The problem this site poses is how to cover greasy side chains without stranding the charged ones between them. The target is the histidine-containing phosphotransfer protein from Marchantia polymorpha, and the face in question mixes leucines and phenylalanines with acidic and basic residues, across several helices and a loop. The design was a 73-residue minibinder. All structures and outcomes here were computed, not measured, so read every effect on binding as a prediction.

Target sequence: MMSPTIPARIERPSTRHFKHHRMIIVKNLYNDGWLNSHFHEILQLQDADNPAFVREILSLYVSDSRRLINLMNRPLGMDTVNYKEISVHVRGLLGSSLDIGAEGISKACLRLFNGTKAENKEETVLALKQLTSEFNKMKPKLEHLVQMERLILQSVLYRGWNDGHESSQIGCETKRSREA

Starting binder: MDDDDDDDDDSDEDFDEILDKAKELRKEFLRLFRRRPRNGKPDSEQAAAWYRSFLREIGRQVNELLDEFDRRR

Structure prediction before any mutation:
């Protein structure tokens, strides 16, 4: 009989620690130009009623972006390029990239779209290569945030389980608690 | 001597217009998301469904703007 009842008035130091690291990661992504203020607003949508929202949105974005890029590469390998097929996929990626605030990927998407409109194979290949490079740089940063969201949620769910293996909890936290 | 700074890059202005449209749609989405029906229990899946509906709307509006750019030539 494991009781998950959690007296949730005060965040554990581990939860506060992970939230602080998330804030630093997001601040650096903004300052380095990877994400704009739209992403901060996505963070503000997560609350007690939807505590995995950011994790879900970022995971969806990464998986959908990978799928769309793969789908665009395939037509470029054919003898006759179906530019309309590529255009459909890049429009989808443009919309989701604008939403999360990824301006670099969004600009690459517009450039690729323009290449497909011109039906210019060389320009389309170059634009897709640049888009793929931008995404590959962004992907590990977003995956890092996803992992941090998992750690935050995990720290909240486990704070009420103070059975025997937590008897050393006081020992682990003593250095911090005794600074006061 | 300002002899060179009229670099009138149409694609940069097109991108700024698309970005402004996305900002508009996002503000409207935030109002709707905050008022969304809630069934009394945590449900990230329902919130994600609202978000996916927003992604479809942003895609539709961006596509309309891209078509408008073609007409402006």
């Amino acid at each position: 009989m494991m009781s998950p009842t959690i007296p949730a008035r005060i965040e554990r130091p581990s939860t506060r620690h992970f939230k602080h690291h998330r804030m630093i990661i997001v601040k650096n992504l903004y300052n380095d130009g990877w994400l704009n203020s739209h992403f901060h607003e996505i963070l503000q949508l997560q609350d007690a009623d939807n505590p995995a929202f950011v994790r879900e949105i970022l995971s969806l974005y990464v998986s959908d972006s990978r799928r769309l890029i793969n789908l665009m590469n395939r037509p470029l390998g054919m003898d006759t390029v179906n530019y309309k097929e590529i255009s459909v996929h890049v429009r989808g990626l443009l919309g989701s990239s604008l939403d999360i605030g990824a301006e670099g990927i969004s600009k690459a998407c517009l450039r690729l779209f323009n290449g497909t409109k011109a039906e210019n194979k060389e320009e389309t290949v170059l634009a897709l290569k640049q888009l793929t490079s931008e995404f590959n740089k962004m992907k590990p940063k977003l995956e890092h945030l996803v992992q941090m969201e998992r750690l935050i949620l995990q720290s909240v769910l486990y704070r009420g389980w103070n059975d025997g293996h937590e008897s050393s909890q006081i020992g682990c936290e003593t250095k911090r608690s005794r600074e006061a | 001597m300002d002899d060179d700074d009229d670099d009138d890059d149409d694609s940069d202005e097109d991108f700024d217009e698309i970005l402004d449209k996305a900002k508009e749609l996002r503000k409207e989405f935030l109002r709707l998301f905050r008022r969304r029906p809630r069934n009394g229990k945590p449900d990230s899946e329902q919130a994600a469904a609202w978000y996916r509906s927003f992604l479809r709307e942003i895609g539709r509006q961006v596509n309309e703007l891209l078509d408008e750019f073609d007409r402006r030539r």

In the starting model, the binder's first helix set Phe15 and Ile18 against the target's Leu98 and Leu110, while its Arg26 formed salt bridges to the target's Glu41 and Asp99. The binder's connecting loop met the target around Asp49, and its second helix ran from the target's Phe53 to Lys117. Each round was compared with the incumbent, meaning the best design up to that point.

Round 1 was R36K/Y51L, and the annotation for it was strongly affinity-reducing, as predicted. The binder's loop residue Arg36 had only grazed the target's Asn50. Tyr51, on the second helix, had rested against the target's Phe53, Ile57 and Asp99 and hydrogen-bonded to that aspartate. The variant could not be docked with confidence, so there were no new contacts to inspect. Leucine has neither a ring nor a hydrogen-bonding group, which may have mattered, but the two substitutions could not be judged separately.

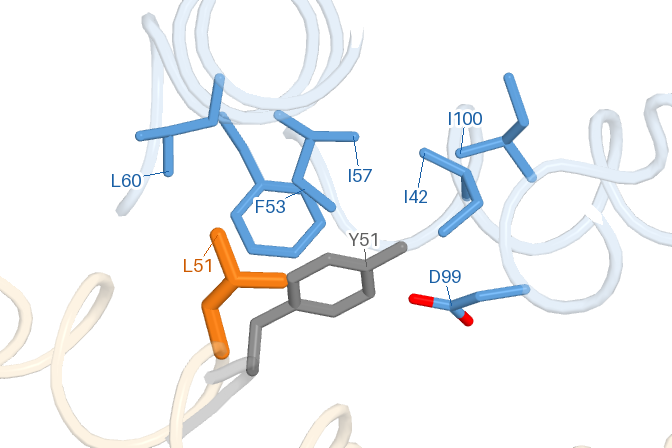
Y51L, with the old side chain in gray, the new one in orange and target residues in blue, including Phe53, Ile57 and Asp99. These views use one predicted model apiece and draw its polar contacts as dashes; the text counts only contacts that most of the models share.

Round 2 tried F15R, and the predicted call was much worse. Phe15 had lain on the target's Leu98 and Leu110, with Glu103, Ser106 and Lys107 alongside. With arginine there, no reliable binding arrangement emerged. My inference is that the leucines needed a nonpolar cover, and that a positive charge suited them poorly even with a glutamate nearby.

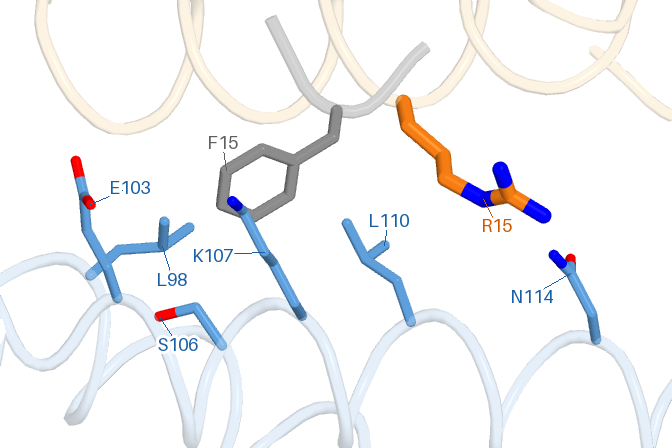
F15R beside the target's Leu98, Glu103, Ser106, Lys107 and Leu110.

Round 3 was Y51H, which, the way I see it, was a predicted gain for binding. Histidine kept the packing against the target's Phe53 and Ile57, but hydrogen-bonded to Glu56 instead of Asp99. A smaller ring that can still donate a hydrogen bond plausibly suited this hydrophobic patch bordered by acids. Elsewhere, the binder's Leu66 picked up the target's Arg91, while its Arg38 and Asp43 lost their bonds to the target's Asp49. Y51H became the incumbent.

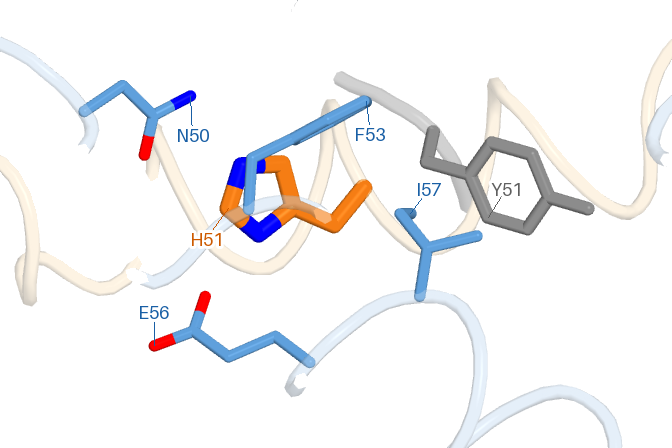
Y51H, with the old binder laid onto the new pose, near the target's Asn50, Phe53, Glu56 and Ile57.

The F33L/I58F variant of round 4 was one to drop, expected to bind the target far worse. Phe33, on the first helix, had covered the target's Leu45 and Phe53, and Ile58, on the second, had sat against the target's Gly95, Leu98 and Asp99. One substitution removed a ring and the other added one. With no trustworthy model of the complex, this round could not show which did the damage.

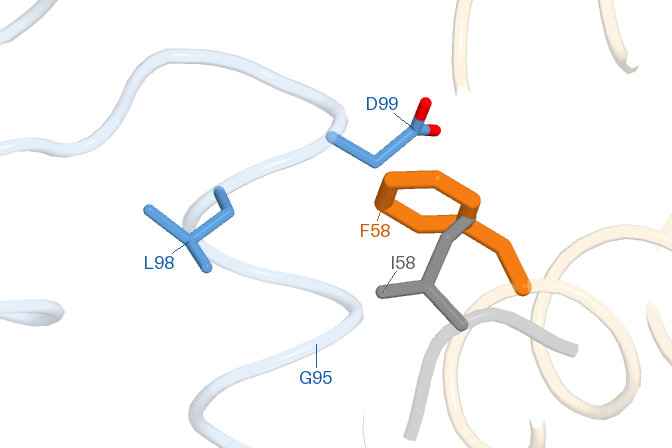
I58F next to the target's Gly95, Leu98 and Asp99.

Round 5 combined F15Q/R36A, annotated as a large predicted reduction in affinity. In the incumbent, Phe15 packed against the target's Leu110 and Asn114, whereas glutamine only brushed them. Ala36 lost even the faint contact that arginine had made with the target's Asn50. Weaker packing at position 15 fitted the idea that it needed a hydrophobic group, although the loop substitution could also have contributed.

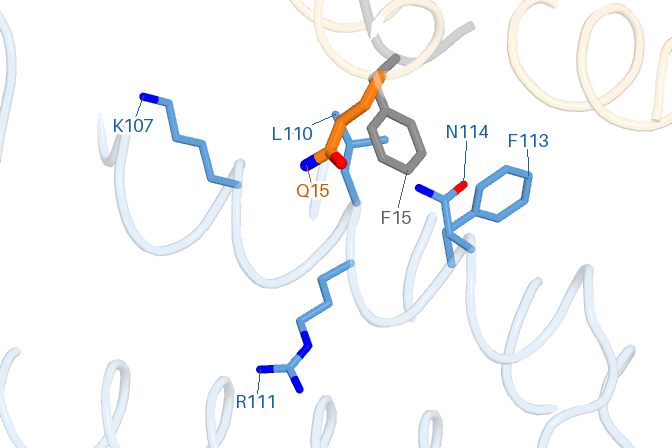
F15Q near the target's Lys107, Leu110, Phe113 and Asn114.

For R52V, in round 6, the computed call was worse. Arg52, on the second helix, had leaned on the target's Leu60, which valine hardly reached. Arginine has a long hydrocarbon stem beneath its charge, and that reach was probably what counted here. The binder's Asp43 regained its backbone hydrogen bond to the target's Asp49, but the incumbent stayed.

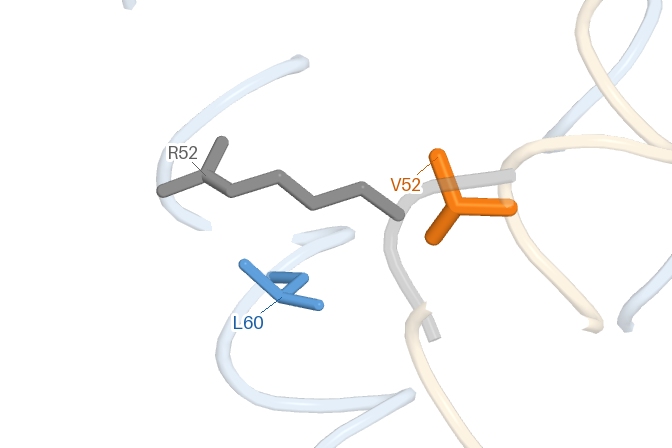
R52V opposite the target's Leu60.

Round 7 tested R36Q alone, and I read the prediction as a heavy loss for binding. Arg36 had scarcely touched the target's Asn50, and glutamine held no lasting contact. The binder's Leu19 and Lys23 even gained packing on the target's Lys107 and His38, respectively. These contacts did not explain the result. Attraction to the acidic target loop is a tempting guess, though lysine kept the charge in round 1 and that pair also fared badly. The lesson was that replacing Arg36 could have contributed to the losses in rounds 1 and 5.

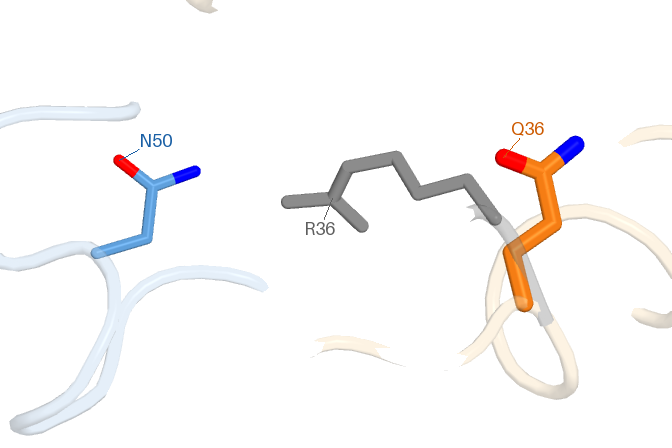
R36Q near the target's Asn50.

Round 8's N63W variant was dropped, with weaker binding predicted. Asn63, on the second helix, had both packed against the target's Arg91 and hydrogen-bonded to it. Tryptophan kept only the packing, and the binder's Asp70 came into contact with the target's Lys117. An indole can stack on arginine but lacks asparagine's oxygen acceptor, so the extra bulk seemingly made a poor trade.

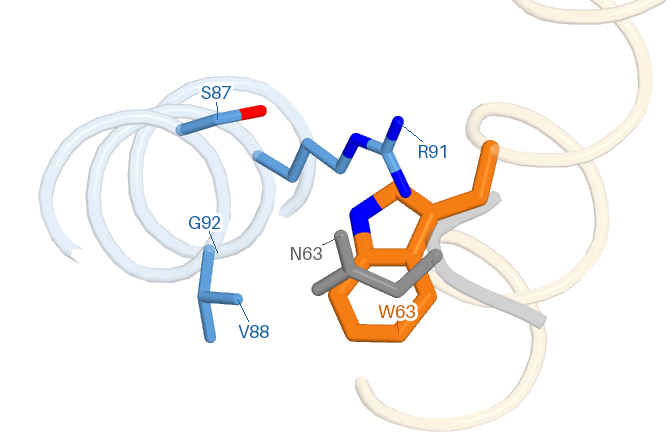
N63W beside the target's Ser87, Val88, Arg91 and Gly92.

The annotation for round 9, F15K/R56K, was sharply affinity-reducing in the model. Phe15 had been covering the target's Leu110 and Asn114. Arg56, on the second helix, had made a salt bridge to the target's Asp64 while lying near the like charge of the target's Arg67. The variant found no dependable placement. Losing Phe15 was my main suspect, given round 2, but R56K was never tested alone.

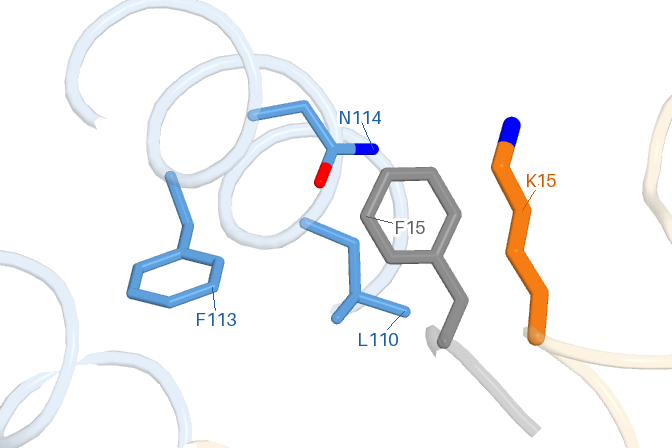
F15K near the target's Leu110, Phe113 and Asn114.

Round 10 paired K23A/R52L, and the predicted call was worse. Position 23, on the first helix, only skimmed the target's His38 as either lysine or alanine. Leu52 failed to keep arginine's contact with the target's Leu60, echoing valine and again suggesting that length mattered. The binder also shifted. Its Asp16 and Arg38 gained salt bridges to the target's Lys107 and Asp49, but its Leu66 and Asp67 lost hold of the target's Arg91. The outcome belonged to both substitutions together.

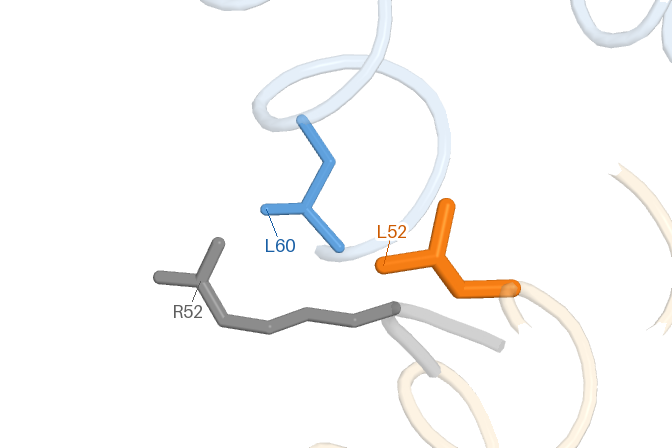
R52L opposite the target's Leu60.

Round 11 made D70A, which to my eye was a gain for modeled binding. Asp70, near the end of the second helix, had formed a salt bridge to the target's Lys117 in the starting design, but had no stable partner in the incumbent. Alanine touched Lys117 lightly, and the binder's Leu66 added packing on the target's Leu94. Swapping an idle charge for a small, helix-favoring residue may have let this end settle in. D70A was carried forward with Y51H.

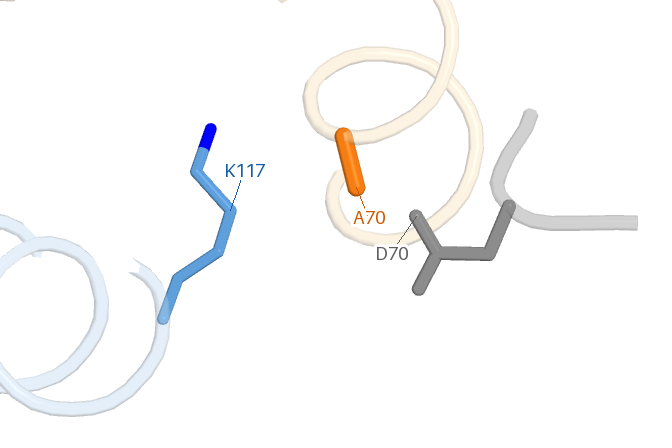
D70A, with the old binder laid onto the new pose, near the target's Lys117.

The L66A variant in round 12 was discarded, as it was predicted to bind far less well. Leu66 had spanned the target's Arg91, Leu94 and Phe113, and alanine retained only Phe113. The binder moved, gaining some contacts, including its Phe33 on the target's Phe53. However, its Phe15, Ile18 and Leu19 came away from the target's Ser106, Leu98 and Glu103, respectively. Leu66 therefore seemed to help position both helices.

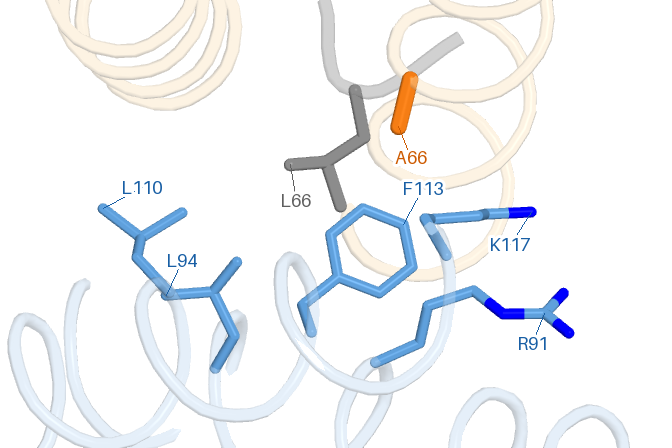
L66A among the target's Arg91, Leu94, Leu110, Phe113 and Lys117.

Round 13 was R26D, annotated with a steep predicted fall in affinity. Arg26, on the first helix, packed against the target's His38 in the incumbent, and the aspartate variant gave no convincing complex. The starting model had shown this position within reach of the target's Glu41 and Asp99, so the likely trouble was a short, negative side chain facing an acidic patch.

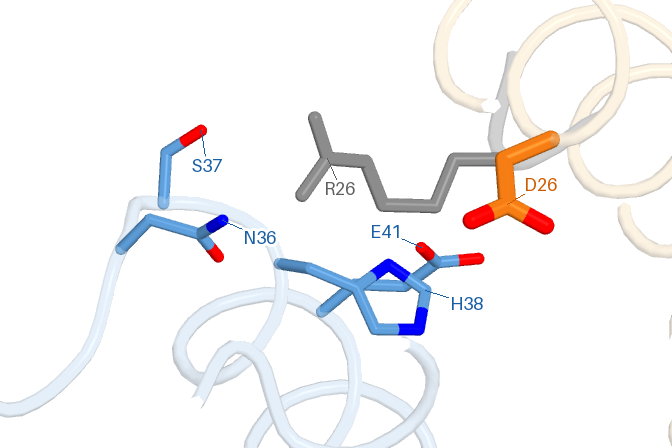
R26D, with the variant laid onto the earlier design's pose, near the target's Asn36, Ser37, His38 and Glu41.

Round 14 tried L66V, and the computed call was far worse. Like alanine, valine held the target's Phe113 but lost Arg91 and Leu94. The binder shifted again, and despite some new contacts elsewhere, its Ile18 left the target's Leu98 and Leu110. Hydrophobicity alone was apparently insufficient, since valine is shorter than leucine and less comfortable in a helix.

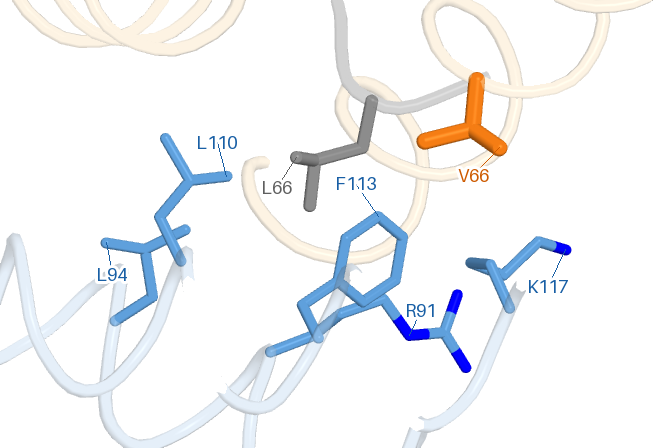
L66V among the target's Arg91, Leu94, Leu110, Phe113 and Lys117.

Round 15 brought A48M/I58F, which I count as a predicted gain for binding. Ala48, on the second helix, had just grazed the target's Phe53, whereas methionine extended across Phe53, Glu56 and Ile57. Phe58 kept isoleucine's partners on the target, Gly95, Leu98 and Asp99, and the glycine presumably left room for a ring. The binder's Phe33 gained packing on the target's Phe53 and its Arg38 recovered the salt bridge to Asp49, while its Asn63 lost the hydrogen bond to Arg91. Neither substitution could take sole credit, but both were kept. Since Phe58 was tolerated here, F33L became the likelier culprit in round 4, although the surrounding sequence differed.

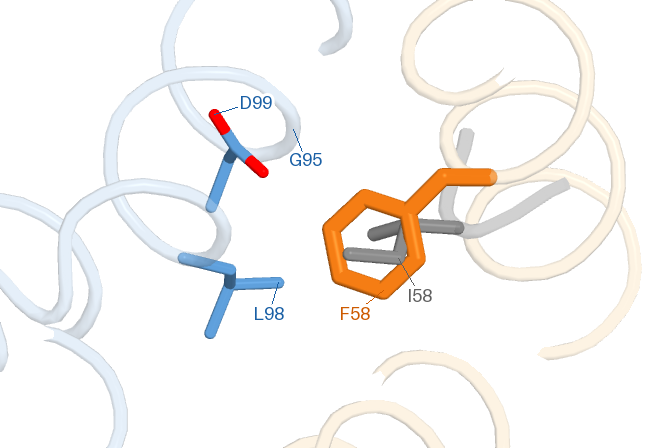
I58F against the target's Gly95, Leu98 and Asp99.

The best design overall thus carried A48M/Y51H/I58F/D70A. It was predicted to bind far better than the start, with a confidently modeled interface.

Final binder: MDDDDDDDDDSDEDFDEILDKAKELRKEFLRLFRRRPRNGKPDSEQAMAWHRSFLREFGRQVNELLDEFARRR

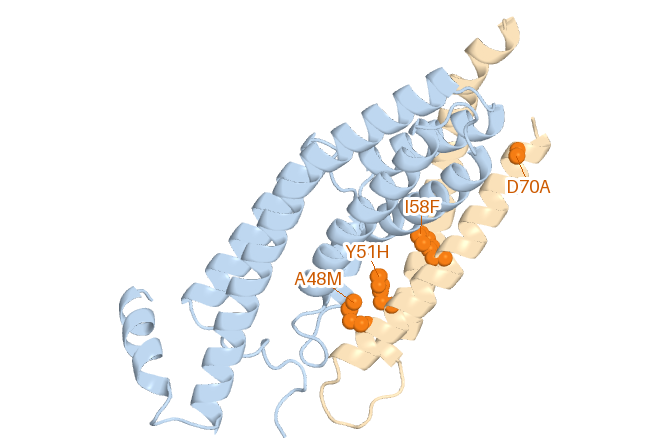
The whole final complex, with the target in pale blue, the binder in pale orange and the side chains that differ from the start as orange spheres.

For this target, the predictions favored hydrophobic side chains long enough to reach their partners. On the binder, that meant Phe15 by the target's Leu110, Leu66 on its Leu94 and Phe113, and probably Phe33 on its Leu45 and Phe53. Met48 and Phe58 were favored as a pair. The acidic areas suited Arg26, which bridged the target's Glu41 and Asp99 in the final model, and His51, which ended up hydrogen-bonded to Asp99 while packing on Phe53 and Ile57. Alanine was preferred to aspartate at binder position 70.

The predictions argued against charged or polar residues at binder position 15, an acid at 26, shorter aliphatic residues at 52 or 66, and tryptophan at 63. They also favored leaving the binder's Arg36 alone, even though its contacts never revealed why.